User: The target is a CapR homology domain-containing protein.

Target sequence: MGRKKTHEEFIQEVESLVKDEYSILGNYQGTTTKIKMKHNVCSHEYIVMPSSFLQGNRCPKCSKKASQRIISNLFKK

Starting nanobody, numbered sequentially: EVQLVESGGGLVQPGGSLRLSCVGSGRVSHSYRRGWYRQAPGQEPEFLARIYLSGEAEYADSVKGRFTISRDLAKSTVYLQMDYLKPEDTAVYYCNAVYLVYPTEAWGQGTQVTVSS

Predicted starting complex, target first:
């Protein structure tokens, strides 16, 4: 049984794995407590266990579009 | 709420260097992605650099090799070291902070950098 992951550690892992592709729409409260995520490319919001997300279970729609950054549209890349 | 304050701008000759600072208040520490942008008069805003939560840095091609982003987590501060400055680097420089949860972003007021002979 591993050490309990903190909210900050979860946020960092999400960013490391998927950069700007996903937004976290809730507070992390453990790897098995479901949390809402948004896949930014297709704007689909869904609920997932953090453990499942970190293991690769991502957006259930699986549609790809050009990436959208969470940075303001005034500052496009 | 998060507030950001830039400093370190000014007048510098071509080839010179400046270091910009962006001090954050509130909970802007290691849970926020920090970045630098600039806007010259009559131009579109331009991304320059960002530092991810892991500490990994990303740069725009136009400044890669000349600009370096860094941070001091204990002081909630991010820096932009600008070397070998050119007249085309003249702009107002802004920092931002992005929180991935209910994504929000905060911006500083901007600091003027002028590169002129």
């Amino acid at each position: 049984m591993g050490r309990k992951k903190t909210h900050e550690e979860f946020i960092q892992e999400v960013e490391s794995l998927v950069k700007d592709e996903y937004s976290i729409l809730g507070n992390y409260q453990g790897t098995t407590t479901k949390i809402k995520m948004k896949h930014n490319v297709c704007s689909h919001e869904y609920i997932v266990m953090p453990s499942s997300f970190l293991q690769g279970n991502r957006c259930p729609k699986c549609s790809k579009k050009a990436s959208q950054r969470i940075i303001s549209n005034l500052f496009k890349k | 709420e998060v507030q950001l304050v830039e400093s370190g701008g000014g007048l510098v000759q071509p080839g010179g260097s400046l270091r910009l600072s962006c001090v954050g208040s509130g909970r802007v520490s290691h849970s926020y992605r920090r970045g630098w942008y600039r806007q010259a008069p009559g131009q579109e805003p331009e991304f320059l650099a960002r530092i991810y939560l892991s500490g990994e840095a990303e740069y725009a091609d136009s400044v890669k090799g000349r600009f370096t982003i860094s941070r001091d987590l204990a002081k909630s501060t991010v820096y932009l070291q600008m070397d070998y400055l050119k007249p085309e680097d003249t702009a107002v420089y802004y920092c931002n902070a992005v929180y991935l949860v209910y994504p929000t972003e905060a911006w500083g007021q901007g600091t003027q950098v002028t590169v002129s002979s």

Advisor: The structures and binding changes discussed here are all a model's predictions, not measurements.

User: What do the binder substitutions S54->N in CDR2 and V98->Y and L100->I in CDR3 do?

Advisor: Predicted affinity rises sharply, and this candidate becomes the working design. Like leucine, I100 touches target I11 and forms a backbone hydrogen bond with target I24, but it trades packing on E15 for V14 and I24. Its branched shape may suit that hydrophobic patch. Y98 now grazes target D20 and S23, N54 stays peripheral, and binder R33 loses its salt bridge to target E15. No single substitution can take the credit.

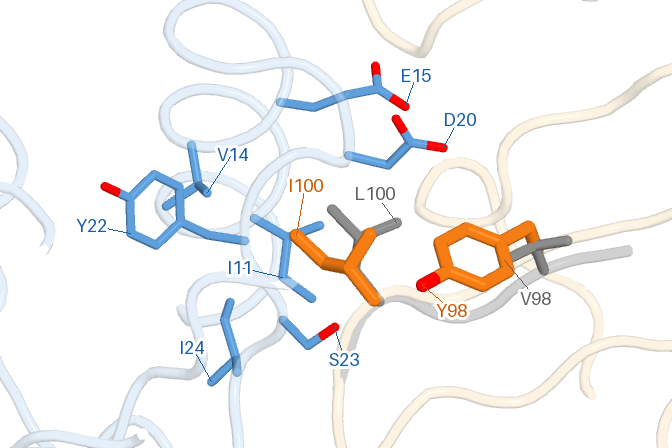
L100->I and V98->Y near target I11, V14, D20 and I24, with old side chains gray, new ones orange and target residues blue. The close-ups each come from a single predicted structure, whose polar contacts are dashed; some don't hold up in repeat predictions, and the text doesn't count them.

User: What about S31->F in CDR1 with Y102->N?

Advisor: The pair is predicted to be harmless but no help, so the working design stays. F31 rests against target H7 and E8, where serine made little contact. N102 gives up tyrosine's packing on target L25 and G26, but hydrogen-bonds to the G26 backbone and keeps the backbone bond to I24. Gains and losses may cancel.

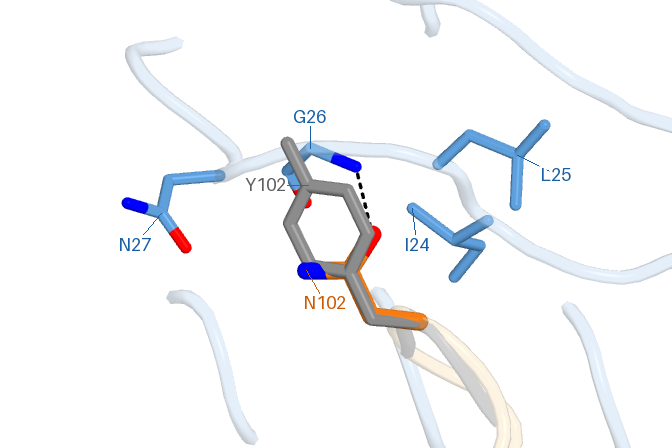
Y102->N beside target I24, L25 and G26.

User: And Y52->F in CDR2 with Y102->E?

Advisor: This is a much poorer predicted binder. F52 lies against target E15 and K19 as tyrosine did. E102 keeps the backbone bond to target I24 but loses the packing on L25 and G26, and binder V101 leaves target H7. A new salt bridge from binder R50 to target D20 apparently cannot compensate.

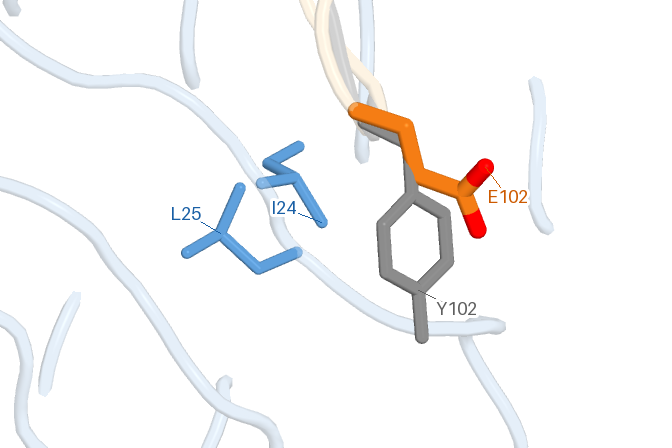
Y102->E near target I24 and L25, with the old binder laid onto the new pose.

User: How do Y98->D and Y99->T fare?

Advisor: Predicted affinity falls steeply, and the model cannot place the binder reliably. Y99 had hydrogen-bonded to target H7 and leaned on I11, while Y98 brushed D20 and S23. An aspartate near target D20 could be repelled, though this pair cannot separate the two effects.

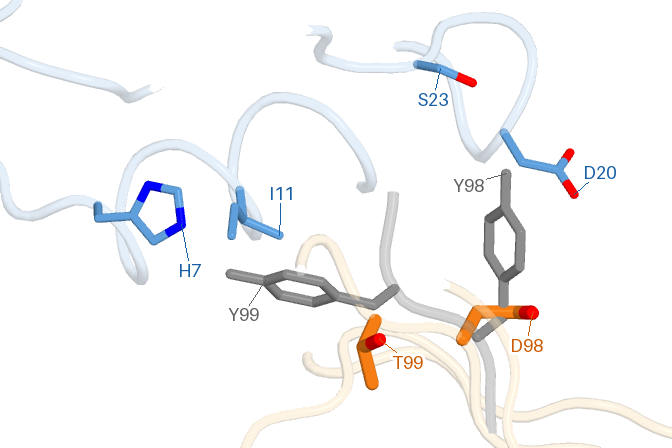
Y99->T and Y98->D near target H7, I11, D20 and S23, with the variant laid onto the earlier design's pose.

User: What happens with S31->N and I100->P?

Advisor: They are predicted to be very harmful, and the pose becomes uncertain. S31 only skimmed the target, whereas I100 sat against target I11, V14 and I24. Proline lacks an amide hydrogen and constrains the backbone, so it may disrupt the pairing with I24.

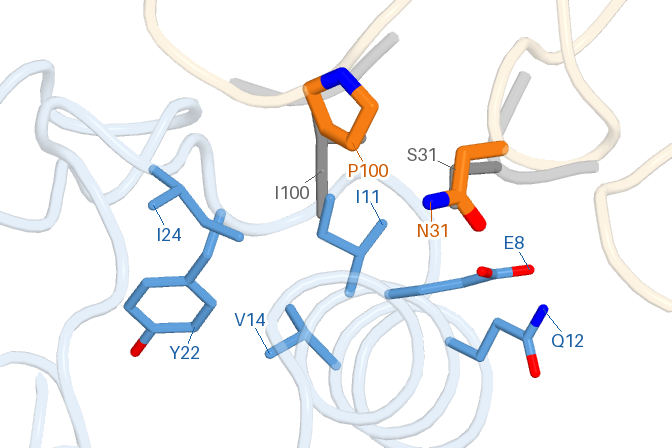
I100->P and S31->N near target E8, I11, V14 and I24.

User: Suppose S31->N comes with I100->W instead?

Advisor: Again, predicted affinity drops a long way. N31 meets target E8. W100 keeps target I11 and the backbone bond to I24, but exchanges packing on V14 and I24 for E15, K19 and D20, hydrogen-bonding to the K19 backbone. Binder V101 also loses target H7. The large ring may fit the hydrophobic patch badly and spill toward charged residues.

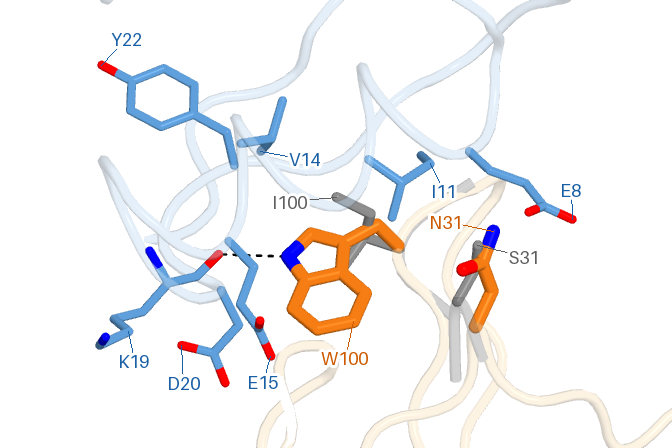
I100->W and S31->N near target E8, I11, E15, K19 and D20.

User: What of S29->R in CDR1 with I100->P?

Advisor: The candidate is a far poorer predicted binder, with no dependable placement. S29 had no consistent target contact to lose. Proline at 100 has now done badly with different partners, which makes it the likelier cause.

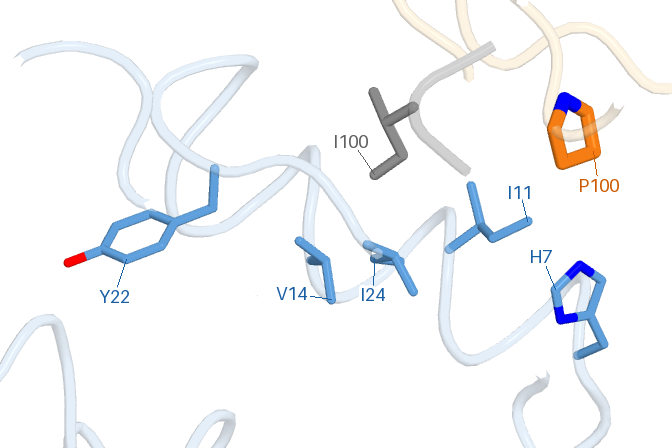
I100->P near target I11, V14 and I24, with the variant laid onto the earlier design's pose.

User: How about Y52->F with I100->L?

Advisor: Predicted affinity falls, though less severely. F52 retains target E15 and K19. L100 keeps isoleucine's contacts and adds target E15, and binder R33 regains its salt bridge to E15. The contacts do not explain the decline; either leucine's shape or the missing tyrosine hydroxyl could matter.

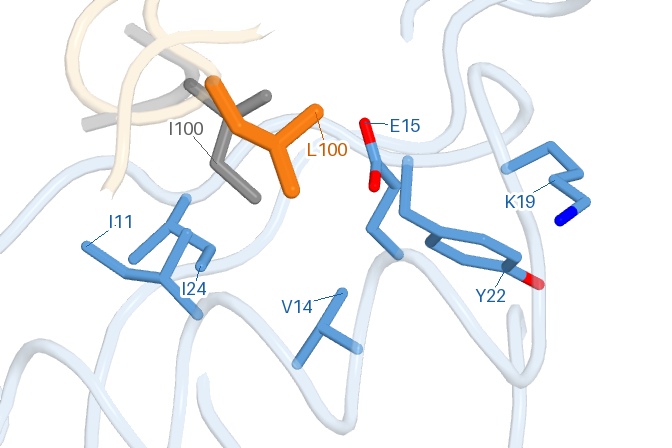
I100->L among target I11, V14, E15 and I24.

User: And E56->Y in CDR2 with I100->F?

Advisor: This combination is predicted to be very harmful, leaving no trustworthy pose. Tyrosine cannot reproduce E56's salt bridge to target K19, and phenylalanine may be too bulky for isoleucine's place against target I11, V14 and I24.

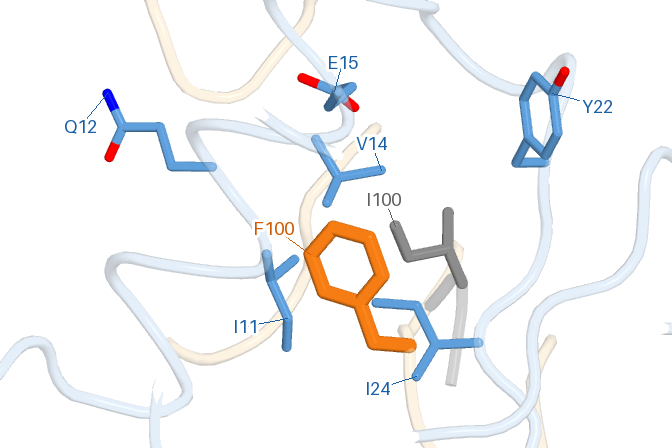
I100->F near target I11, V14 and I24, with the variant laid onto the earlier design's pose.

User: What do S31->M and V101->R do?

Advisor: They give a much poorer predicted binder. M31 now lies along target E8, I11 and Q12. R101 keeps valine's packing on target H7 and I24 and hydrogen-bonds to H7 and N27, but loses I11. Despite some other new contacts, binder L53 also loses target I11, Y99 its bond to H7, and Y102 its packing on G26. The longer side chains may unsettle the fit around target I11.

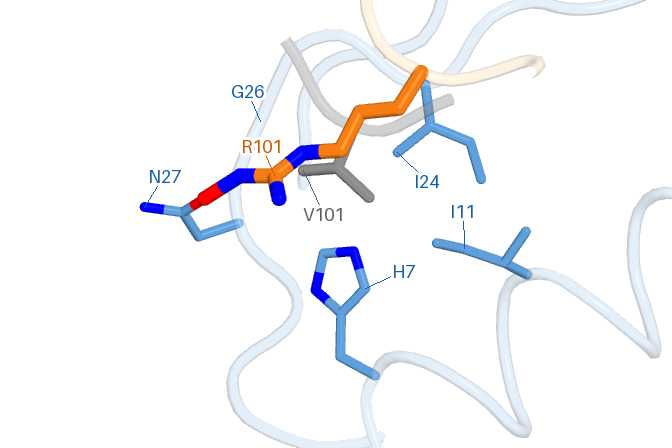
V101->R near target H7, I11, I24 and N27.

User: What about E56->D with Y99->T?

Advisor: Predicted affinity rises, making this the working design. Both shorter side chains lose steady contact: D56 drops the salt bridge to target K19, and T99 the contacts with H7 and I11. Binder V101 leaves target H7 too, but I100 gains E15 and Y102 hydrogen-bonds to the G26 backbone. CDR3 may settle better without the ring at 99. Since threonine is tolerated here, Y98->D looks the likelier cause of the earlier drop.

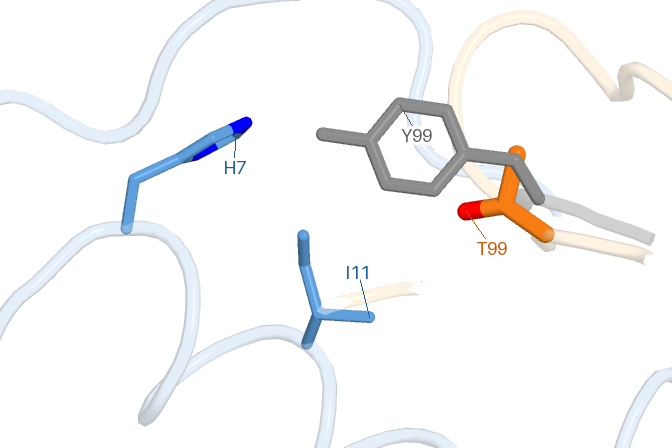
Y99->T near target H7 and I11.

User: From there, what do D56->E and P103->G do?

Advisor: The result is a better predicted binder and the new working design. E56 restores the salt bridge to target K19, while G103 only grazes target S23, where proline sat snugly. Binder R33 and Y98 gain packing on target D20, and V101 loses I24. The recovered charge pair, a more flexible loop or both could be responsible.

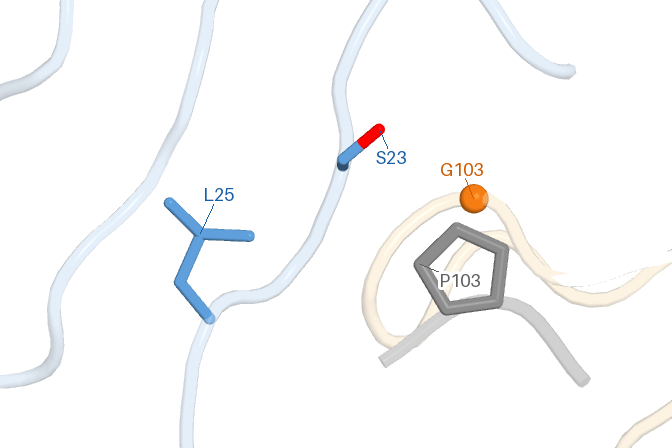
P103->G beside target S23 and L25.

User: How do S31->N, R33->N and Y52->F fare together?

Advisor: Predicted affinity falls heavily, and the binder's position is unresolved. CDR1's R33 had formed a salt bridge with target D20, which short, neutral asparagine cannot replace. Y52 had covered target E15 and K19, and S31 brushed I11. Both of those substitutions appeared in earlier poor candidates, so the cause is unclear.

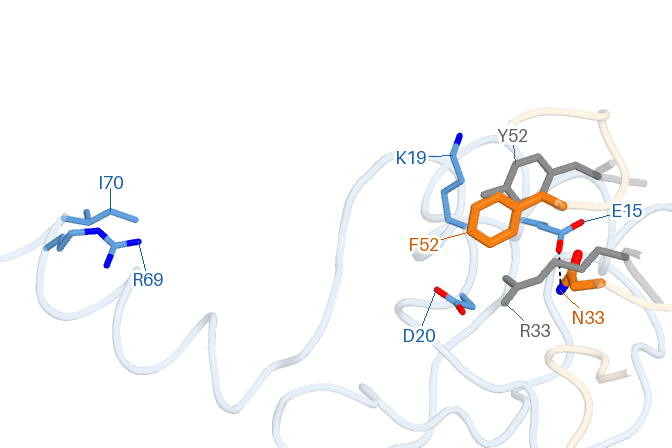
Y52->F and R33->N near target E15, K19 and D20.

User: And S31->N and R33->N with E105->S in CDR3?

Advisor: That set is also predicted to be very harmful, with no reliable pose. E105 had no lasting target contact and S31 very little, so suspicion falls on losing R33's charge pair with target D20.

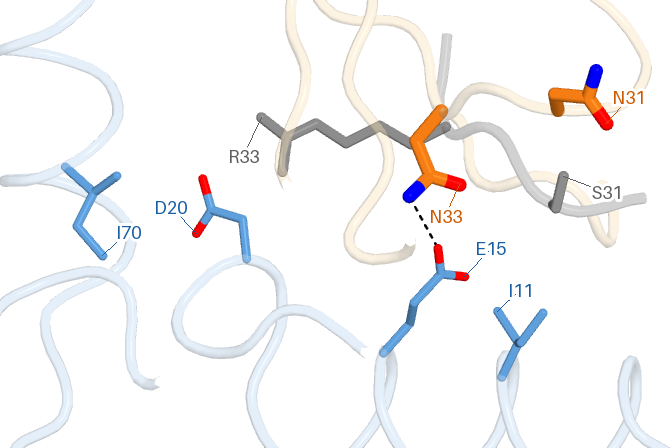
R33->N and S31->N near target I11, E15 and D20.

User: What if H30->S accompanies R33->N?

Advisor: It makes a far poorer predicted binder, and the docking is again uncertain. The candidate removes H30, which rested on target E8, along with the arginine facing D20. Every candidate with R33->N has done badly, suggesting the arginine matters, though it never changes alone.

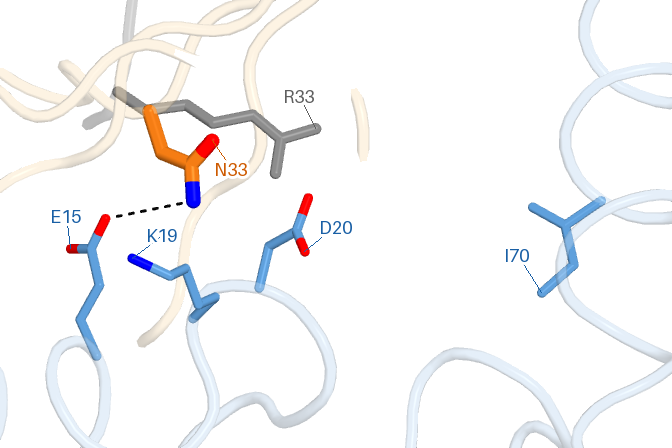
R33->N near target E15, K19 and D20.

User: What do L53->R, E56->D and E105->Q do?

Advisor: Predicted affinity drops sharply, and no convincing pose emerges. CDR2's L53 had nestled against target I11, Q12 and E15, with a backbone hydrogen bond to E15. A long, charged arginine may fit poorly there. It is the main suspect, since D56 appeared in an improved candidate and E105 made no steady contact.

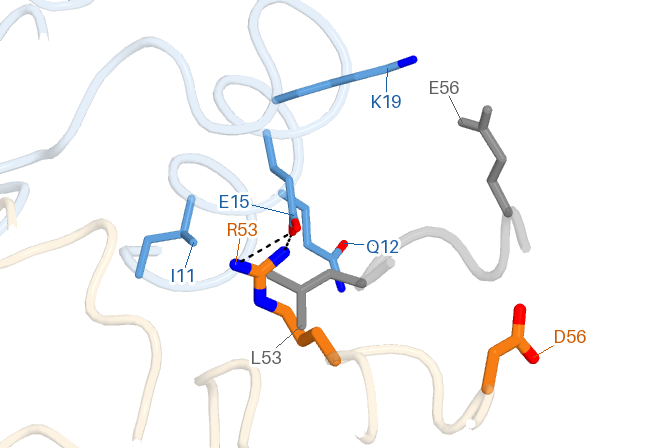
L53->R and E56->D near target I11, Q12, E15 and K19.

User: Which design is best overall, and what does this target want?

Advisor: The best carries S54->N, V98->Y, Y99->T, L100->I and P103->G. It is a much better predicted binder than the start, with a confidently modelled interface.

Final sequence: EVQLVESGGGLVQPGGSLRLSCVGSGRVSHSYRRGWYRQAPGQEPEFLARIYLNGEAEYADSVKGRFTISRDLAKSTVYLQMDYLKPEDTAVYYCNAYTIVYGTEAWGQGTQVTVSS

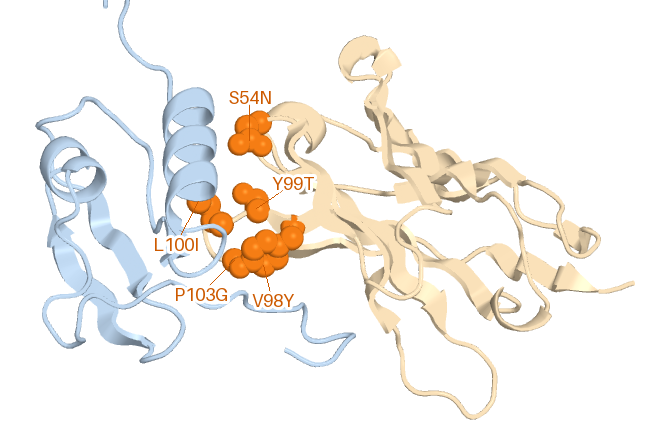
The final complex, with the target pale blue, the binder pale orange and side chains that differ from the start as orange spheres.

The predictions favor compact hydrophobic side chains around target I11: binder L53, V101 and especially I100, which also reaches target V14 and I24. The backbones of binder 100 and 102 pair with target I24, and Y102 covers L25, although asparagine appears tolerable there.

Around that core, they favor complementary charges, with binder R33 facing target D20, E56 facing K19, and R27 facing E8, where H30 also rests. Tyrosines suit binder 52, against target E15 and K19, and 98, against D20. Positions 99 and 103 can be small.

They disfavor proline or aromatic rings at binder 100, arginine at 53 or 101, aspartate at 98, asparagine at 33 and possibly phenylalanine at 52. Each of these comes from combined substitutions, so the individual blame remains an inference.